The target is UPF0235 protein OFBG_01863, from Oxalobacter: MTKEWLSRTNAGYRIAVQVSPNAKKTEIVSSDGEALRIRLQAPPVDGKANEALVQFIAKKLRTPKRNVSITHGLSAKHKLLEIGLPDIPEEELEKQLLSS

The starting binder is an antibody Fv: VH: QVQLVQSGAEVKKPGASVKVSCKASGYTFTDYTMHWVRQAPGQGLEWIGYINPGDGNTYYNQKFKNRVTMTRDTSTSTAYMELSRLRSEDTAVYYCARPGKYETSDIGGFAIWGQGTTLTVSS VL: DIQMTQSPSSLSASVGDRVTITCKASQSLIVLGTYLLNWYQQKPGKAPKLLIYAASSLQSGVPSRFSGSGSGTDFTLTISPVQAEDFATYYCQQDWSTPFTFGAGTKLELK

Modelled complex:
Amino acid sequence: MTKEWLSRTNAGYRIAVQVSPNAKKTEIVSSDGEALRIRLQAPPVDGKANEALVQFIAKKLRTPKRNVSITHGLSAKHKLLEIGLPDIPEEELEKQLLSS
Amino acid sequence: QVQLVQSGAEVKKPGASVKVSCKASGYTFTDYTMHWVRQAPGQGLEWIGYINPGDGNTYYNQKFKNRVTMTRDTSTSTAYMELSRLRSEDTAVYYCARPGKYETSDIGGFAIWGQGTTLTVSS
Amino acid sequence: DIQMTQSPSSLSASVGDRVTITCKASQSLIVLGTYLLNWYQQKPGKAPKLLIYAASSLQSGVPSRFSGSGSGTDFTLTISPVQAEDFATYYCQQDWSTPFTFGAGTKLELK
Repeated sequence: MTKEWLSRTNAGYRIAVQVSPNAKKTEIVSSDGEALRIRLQAPPVDGKANEALVQFIAKKLRTPKRNVSITHGLSAKHKLLEIGLPDIPEEELEKQLLSS
Repeated sequence: QVQLVQSGAEVKKPGASVKVSCKASGYTFTDYTMHWVRQAPGQGLEWIGYINPGDGNTYYNQKFKNRVTMTRDTSTSTAYMELSRLRSEDTAVYYCARPGKYETSDIGGFAIWGQGTTLTVSS
Repeated sequence: DIQMTQSPSSLSASVGDRVTITCKASQSLIVLGTYLLNWYQQKPGKAPKLLIYAASSLQSGVPSRFSGSGSGTDFTLTISPVQAEDFATYYCQQDWSTPFTFGAGTKLELK
């Protein structure tokens, strides 16, 4: 079964994310849709939410931030991130992102 | 008005390095990635990489990984691309380019381009 | 890397003609119902100019005689009617994943 929010790329993976700023806690809310839904404990101002998002994903994947990049803002809420981990299996990447 | 202004033409010998600048104005420099694209004479466009000016994070096309360095100075709203160990095949026009806004109507594609910087590498 | 194959490499047209240029990607470019495929116009000595983004969205300030269509791997730029200022080289480009890649270009020439 293919996850719509996760795609294999030459550099590793791309994830589609829906972001909600001003949360009490940074967390993944759902993973069963076209985007990985993430609440961010960050204000919705100039780069702060983006910095929080990149840091959160990098921490989940136990990788330096340079391996996580926002490549597109498709809307105010939807972002595309490239994950520069080409050698990690898809199932392991998904497990790391979704682990609590 | 949104504008990207690049440094002037360069002539270099093989083995040297070049550093091209791209000064942004008319928008918040740290809100958009900055991309570099080159075009050899009579050839198509080739993407080199990008920098995120907010955190300095970079991604390079693997073709250039060990020869390219992208940096920025947020106090002057200027991005830089340095290419080392130059070869004659590096002769090209080098462009900086910025994507559209993250809002739906302005997302995607390189909406803003610098005027280009011509690099000639000759022995 | 995603390979972008443009055709034709060149074509001739008269002012008033309808012109189509095609671009094929080596994989699907869809994400969230959006096709990450862009079209640029370039005139000699000038930087490229964005015409179409997301396969079919017209960039601000671009005349409506330019249109983009397609889905999956197959995309088309249409110019109708061609004007004198439209003689240029056109490039497609994917921004689905890095490295971002361009087609080889299509030169549109006055017949």

The site lies across several target strands and their neighbouring loops, with S7, T9 and R14 in one stretch and S69, H72, L74, L80 and E82 in another. Target residues carry no prefix, while H: and L: mark the binder's heavy and light chains, each numbered sequentially. All structures and binding effects here are computed, not measured. Each design is built on the best one so far, the incumbent, and compared with it.

## Design 1: neighbours in CDR-L3

Would swapping the incumbent for L:D95S + L:W96Y improve predicted binding? No, it is a setback.

In the incumbent, L:D95 lies against H72 and hydrogen-bonds to it through side chain and backbone. L:W96 covers S7, T9 and R14, with its backbone bonded to R14. The variant cannot be placed reliably on the target, and either smaller side chain could be responsible.

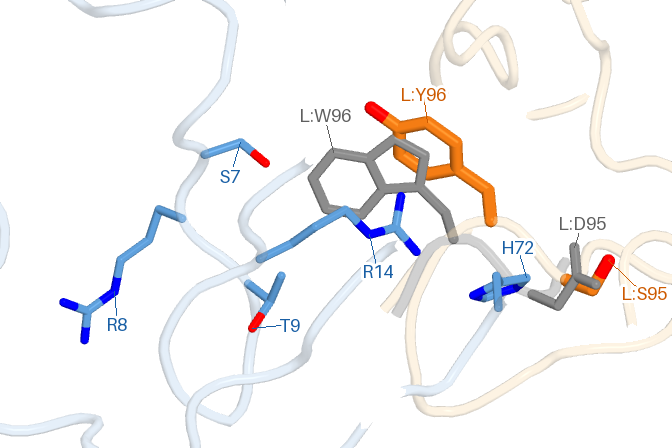
L:D95S + L:W96Y near S7, T9, R14 and H72, with old side chains gray, new ones orange and target residues blue. The close-ups each come from a single predicted structure, whose polar contacts are dashed; the discussion ignores those that don't recur across predictions.

## Design 2: serine at L:96

Is L:W96S a predicted improvement over the incumbent? No, it is a large step backward.

No dependable binding pose emerges. Serine has little of tryptophan's broad, flat surface, so it probably leaves the patch formed by S7, T9 and R14 uncovered.

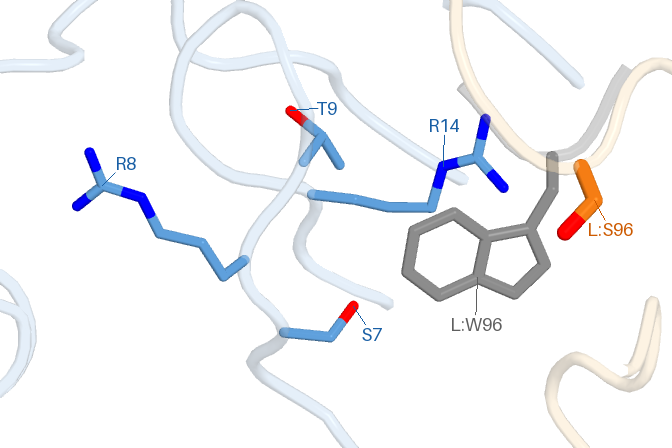
L:W96S beside S7, R8, T9 and R14.

## Design 3: a charge in CDR-L1

Does L:I30D lose predicted affinity? Yes, a great deal.

L:I30 only grazes R14, and the variant has no trustworthy pose, so contacts do not explain the loss. An acid near an arginine can look attractive, but the isoleucine may be needed to shape its own loop.

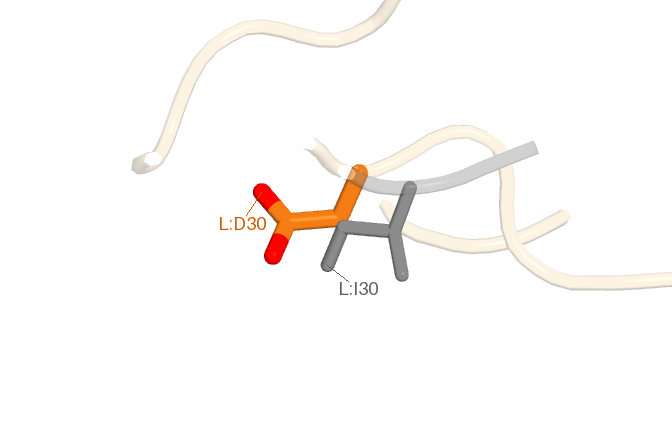
L:I30D, with no target residue close enough to be drawn.

## Design 4: tyrosine at L:36

Would L:L36Y strengthen the binder's modelled grip? No, it weakens it sharply.

L:L36 rests against H72, the same histidine that L:D95 engages. The tyrosine's placement is uncertain, but its longer, rigid side chain may crowd a space that suits leucine.

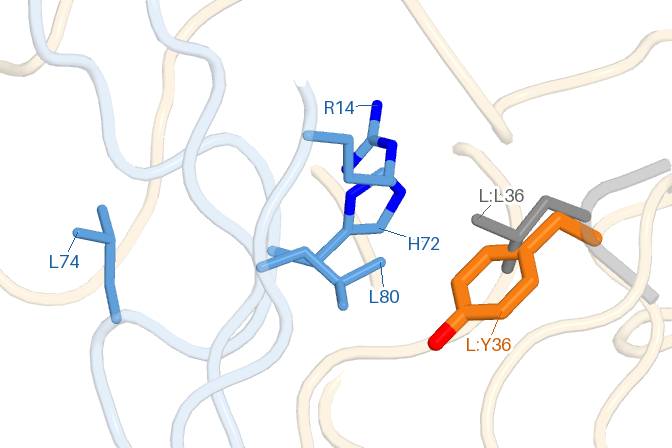
L:L36Y with R14, H72, L74 and L80.

## Design 5: a mutation in each chain

Would trading the incumbent for H:N57S + L:W96Y improve computed binding? No, it is a major setback.

H:N57 hydrogen-bonds to the backbone of K65 and leans on R66. Serine may fall short of that backbone, while tyrosine offers less ring surface than L:W96. The pair yields no reliable pose, and this design alone cannot separate their effects.

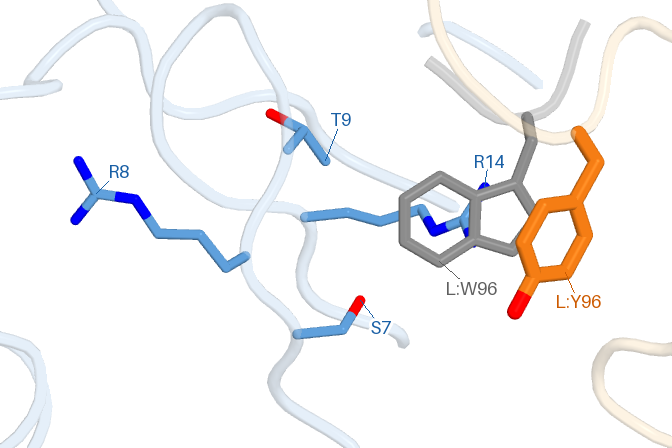
The L:W96Y half of the pair, near S7, R8, T9 and R14.

## Design 6: proline in CDR-L3

Is L:S97P expected to bind better than the incumbent? No, it is a long step backward.

L:S97 touches T9 and sits between L:W96 and L:T98, which hydrogen-bonds to E82. Proline restricts the backbone and removes its amide hydrogen, so it could misalign both neighbours. Without a credible pose, that remains an inference.

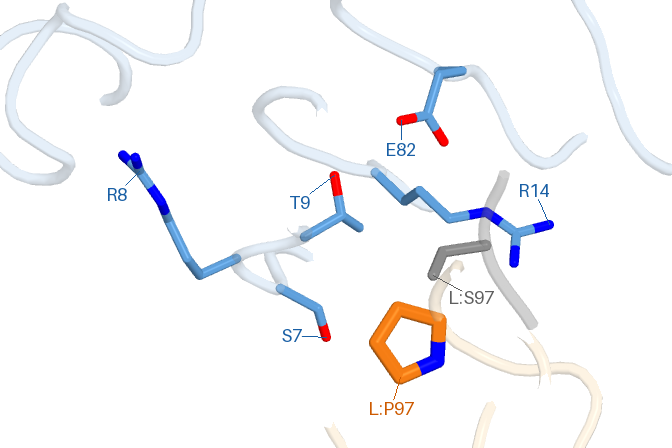
L:S97P with S7, T9, R14 and E82.

## Design 7: tryptophan at L:31

Does L:V31W give up affinity in the prediction? Yes, affinity is lost.

L:V31 nestles against R14 and L80, where a small hydrophobic group can meet leucine and the carbon stem of arginine. Tryptophan is plausibly too bulky for this spot, although the variant's position on the target is unresolved.

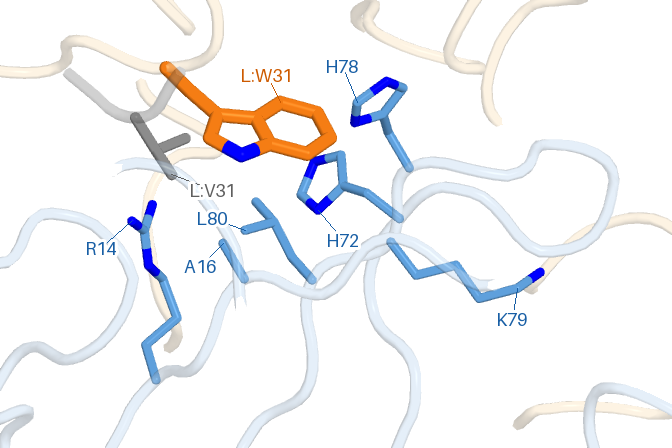
L:V31W among R14, A16, H72, H78 and L80.

## Design 8: tyrosine alone at L:96

Would L:W96Y by itself tighten the predicted grip? No, it loosens it greatly.

No firm pose replaces the tryptophan's packing on S7, T9 and R14, which suggests that being aromatic is not enough here. This mutation could account for design 5 on its own. Design 1 also contains it yet suffers less, so that result is no evidence that L:D95S is harmful.

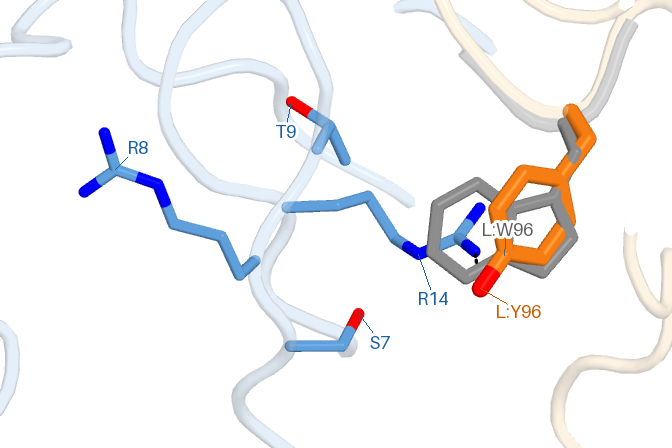
L:W96Y facing S7, R8, T9 and R14.

## Design 9: CDR-H1 and CDR-H3

Would replacing the incumbent with H:D31S + H:T104D improve predicted binding? Yes, it is an improvement, and both mutations are carried forward.

H:D31 sits near the like-charged D46, whereas the neutral serine lightly brushes L74 and S75. H:T104 only skims L74 and S75, whereas the aspartate settles against K77, a complementary charge.

The whole binder also shifts. H:T33 and H:N52 now meet L74, and L:F100 meets H72, while H:Y50 loses its hydrogen bond and packing with S69 and H:Y59 eases off A11. Better charge matching is a plausible cause of the gain, but this comparison cannot credit either mutation alone.

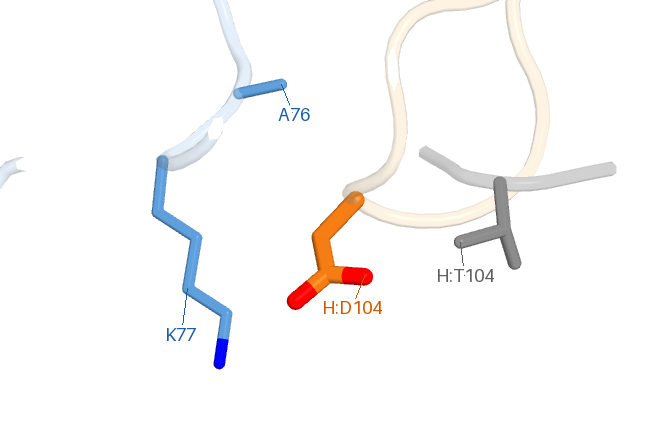
H:T104D near A76 and K77, with the old binder laid onto the new pose.

## Design 10: CDR-H2 and CDR-L3

Is H:N57A + L:W96Y a computed improvement over the new incumbent? No, it falls far behind.

In the shifted pose, H:N57 hydrogen-bonds to the backbone of V68, which alanine's side chain cannot do. L:W96 still lies over S7, T9 and R14. The variant has no convincing pose, and because L:W96Y is so costly in design 8, the alanine's share is unknown.

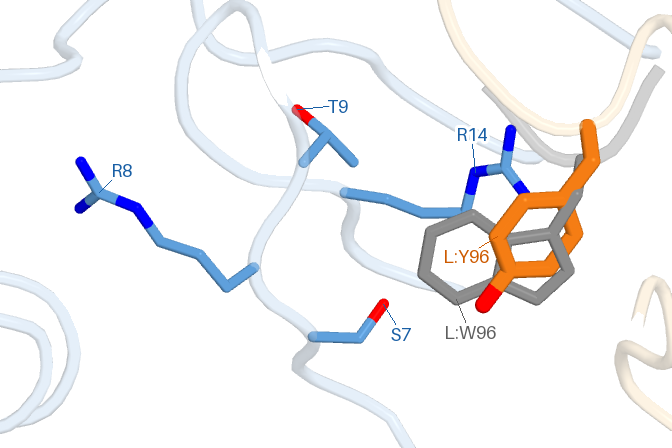
L:W96Y from this pair, beside S7, R8, T9 and R14.

## Design 11: glutamine at H:57

Does H:N57Q lose modelled affinity? No, it gains affinity and becomes the incumbent.

Glutamine keeps asparagine's amide on a side chain one carbon longer. It retains the hydrogen bond to the V68 backbone and also reaches the backbone of K65, while H:Y50 regains its bond to S69. The extra reach probably helps the amide meet main-chain groups that the target leaves exposed.

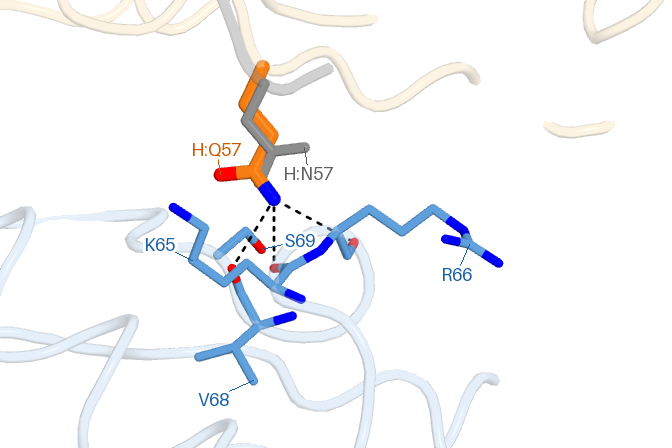
H:N57Q alongside K65, R66, V68 and S69.

## Design 12: leucine at H:33

Would H:T33L strengthen the computed grip? Yes, it strengthens it, and the leucine is kept.

Threonine contacts L74, while leucine spans both T71 and L74. The added nonpolar packing seems to outweigh the hydrogen bond between H:Y50 and S69, which disappears again.

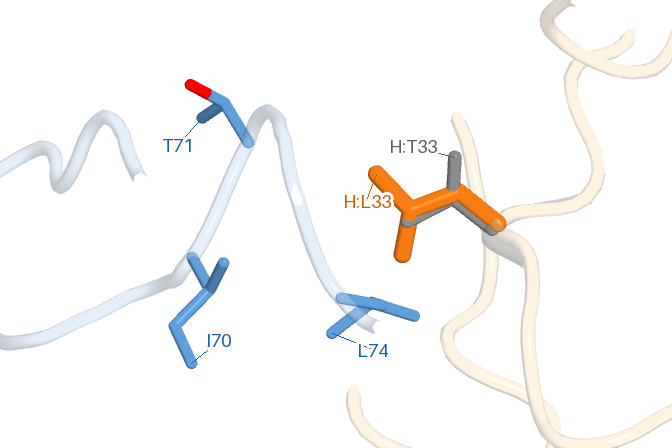
H:T33L next to I70, T71 and L74.

## Design 13: tryptophan at H:33

Would exchanging the incumbent for H:L33W improve expected binding? No, it is a severe setback.

Leucine's fit against T71 and L74 gives way to a complex that cannot be modelled with confidence. Taken together, threonine, leucine and tryptophan suggest a space of limited size, which leucine fills and a fused ring overfills.

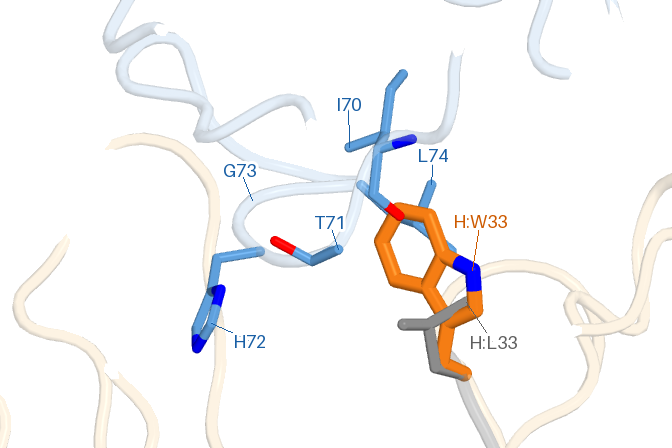
H:L33W laid onto the earlier design's pose, near T71, H72, G73 and L74.

## Design 14: leucine at L:100

Is L:F100L predicted to improve on the incumbent? No, it is a big step backward.

The phenylalanine ring presses against H72, whereas leucine makes no lasting contact with the target. Both are hydrophobic, so the ring's reach and flat face are probably what count.

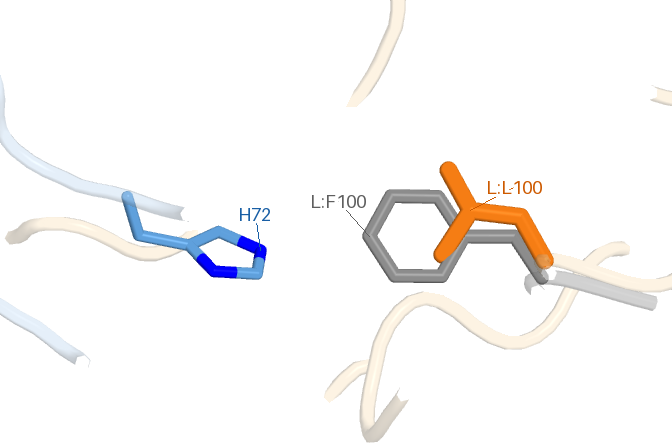
L:F100L opposite H72.

## Design 15: phenylalanine at H:59

Does H:Y59F lose computed affinity? No, affinity is about preserved, and the incumbent stays.

Tyrosine makes only a glancing contact with A11, and phenylalanine an equally faint one with S69. The hydroxyl appears to contribute little at this edge of the interface.

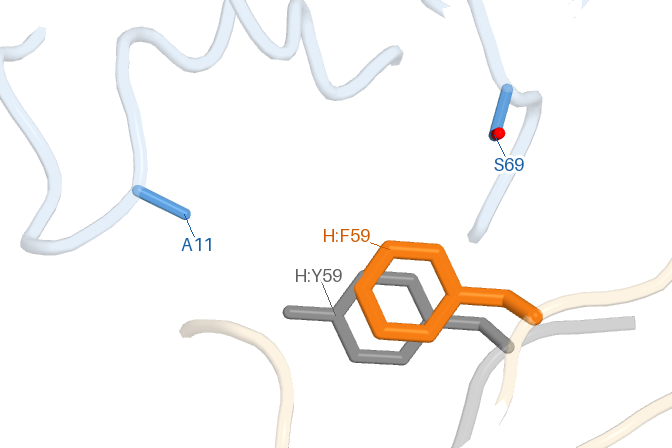
H:Y59F with A11 and S69.

## Design 16: CDR-H3 and CDR-L3

Would H:S105D + L:F100L firm up the predicted grip? No, it weakens it greatly.

H:S105 lies just within reach of A76 and H78, while L:F100 sits against H72. The variant finds no reliable pose. Losing the phenylalanine is enough for a large loss in design 14, so the aspartate's own effect remains open.

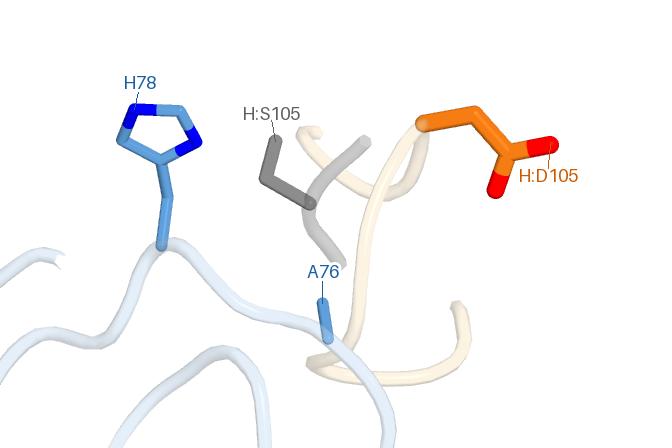
H:S105D laid onto the earlier design's pose, near A76 and H78.

## Design 17: aspartate at H:31

Would swapping the incumbent for H:S31D improve modelled binding? No, it is a lateral change, and serine stays.

Serine brushes L74 and S75, and the restored aspartate rests against S75, without its earlier close approach to D46. This points toward H:T104D as the more useful half of design 9, although the binder has changed elsewhere since then.

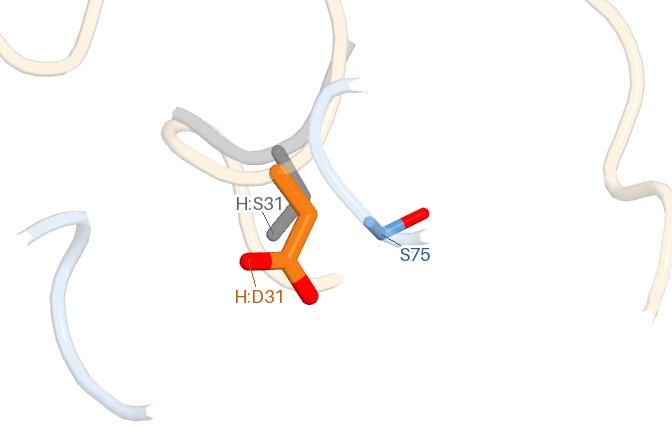
H:S31D beside S75.

## Design 18: L:96 in the current background

Is L:W96Y a predicted improvement over this incumbent? No, it is a large step backward.

This time the contacts can be read. Tyrosine keeps the packing on T9, hydrogen-bonds to the R8 backbone and bonds to R14 through its own backbone, while L:S97 gains a hydrogen bond to E82. However, the tryptophan's packing on S7 and R14 is gone. The new polar contacts apparently cannot make up for that lost surface.

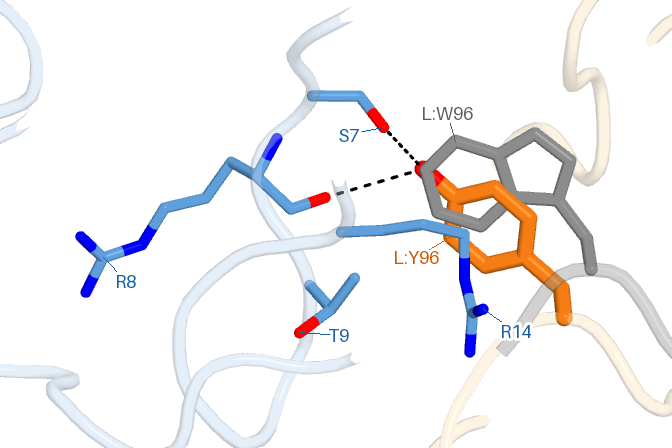
L:W96Y against S7, R8, T9 and R14.

## What the target wants

The overall best is design 12, which carries H:D31S + H:T33L + H:N57Q + H:T104D and is predicted to bind far better than the start: VH: QVQLVQSGAEVKKPGASVKVSCKASGYTFTSYLMHWVRQAPGQGLEWIGYINPGDGQTYYNQKFKNRVTMTRDTSTSTAYMELSRLRSEDTAVYYCARPGKYEDSDIGGFAIWGQGTTLTVSS VL: DIQMTQSPSSLSASVGDRVTITCKASQSLIVLGTYLLNWYQQKPGKAPKLLIYAASSLQSGVPSRFSGSGSGTDFTLTISPVQAEDFATYYCQQDWSTPFTFGAGTKLELK

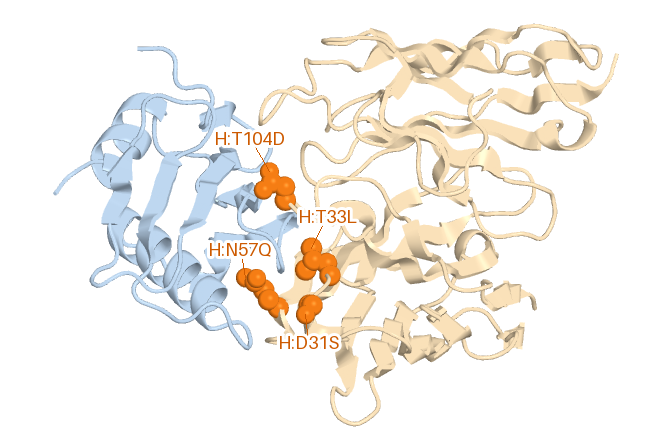
The whole final complex, with the target pale blue, the binder pale orange and side chains that differ from the start as orange spheres.

This complex is modelled with confidence, and CDR-L3 carries much of its interface. The predictions favor tryptophan at L:96 over S7, T9 and R14, phenylalanine at L:100 against H72, and serine rather than proline at L:97. L:D95 and L:T98 supply hydrogen bonds to H72 and E82, though neither is varied alone. In CDR-L1, the favored side chains are aliphatic: isoleucine at L:30, valine at L:31 against R14 and L80, and leucine at L:36.

On the heavy chain, the predictions favor a medium-sized hydrophobic residue at H:33 against T71 and L74. They also favor glutamine at H:57 and probably aspartate at H:104, although the contacts seen when these are introduced are not prominent in the final complex. There, the backbone of H:D104 bonds to H78, H:D106 bonds to S75, and H:I107 lies against L80. H:31 accepts serine or aspartate, and H:59 accepts tyrosine or phenylalanine.

The predictions argue against shrinking the rings at L:96 and L:100, putting bulky aromatics at H:33, L:31 or L:36, and placing an acid at L:30. Overall, they favor side chains sized to their patch of the target, even at the cost of a hydrogen bond.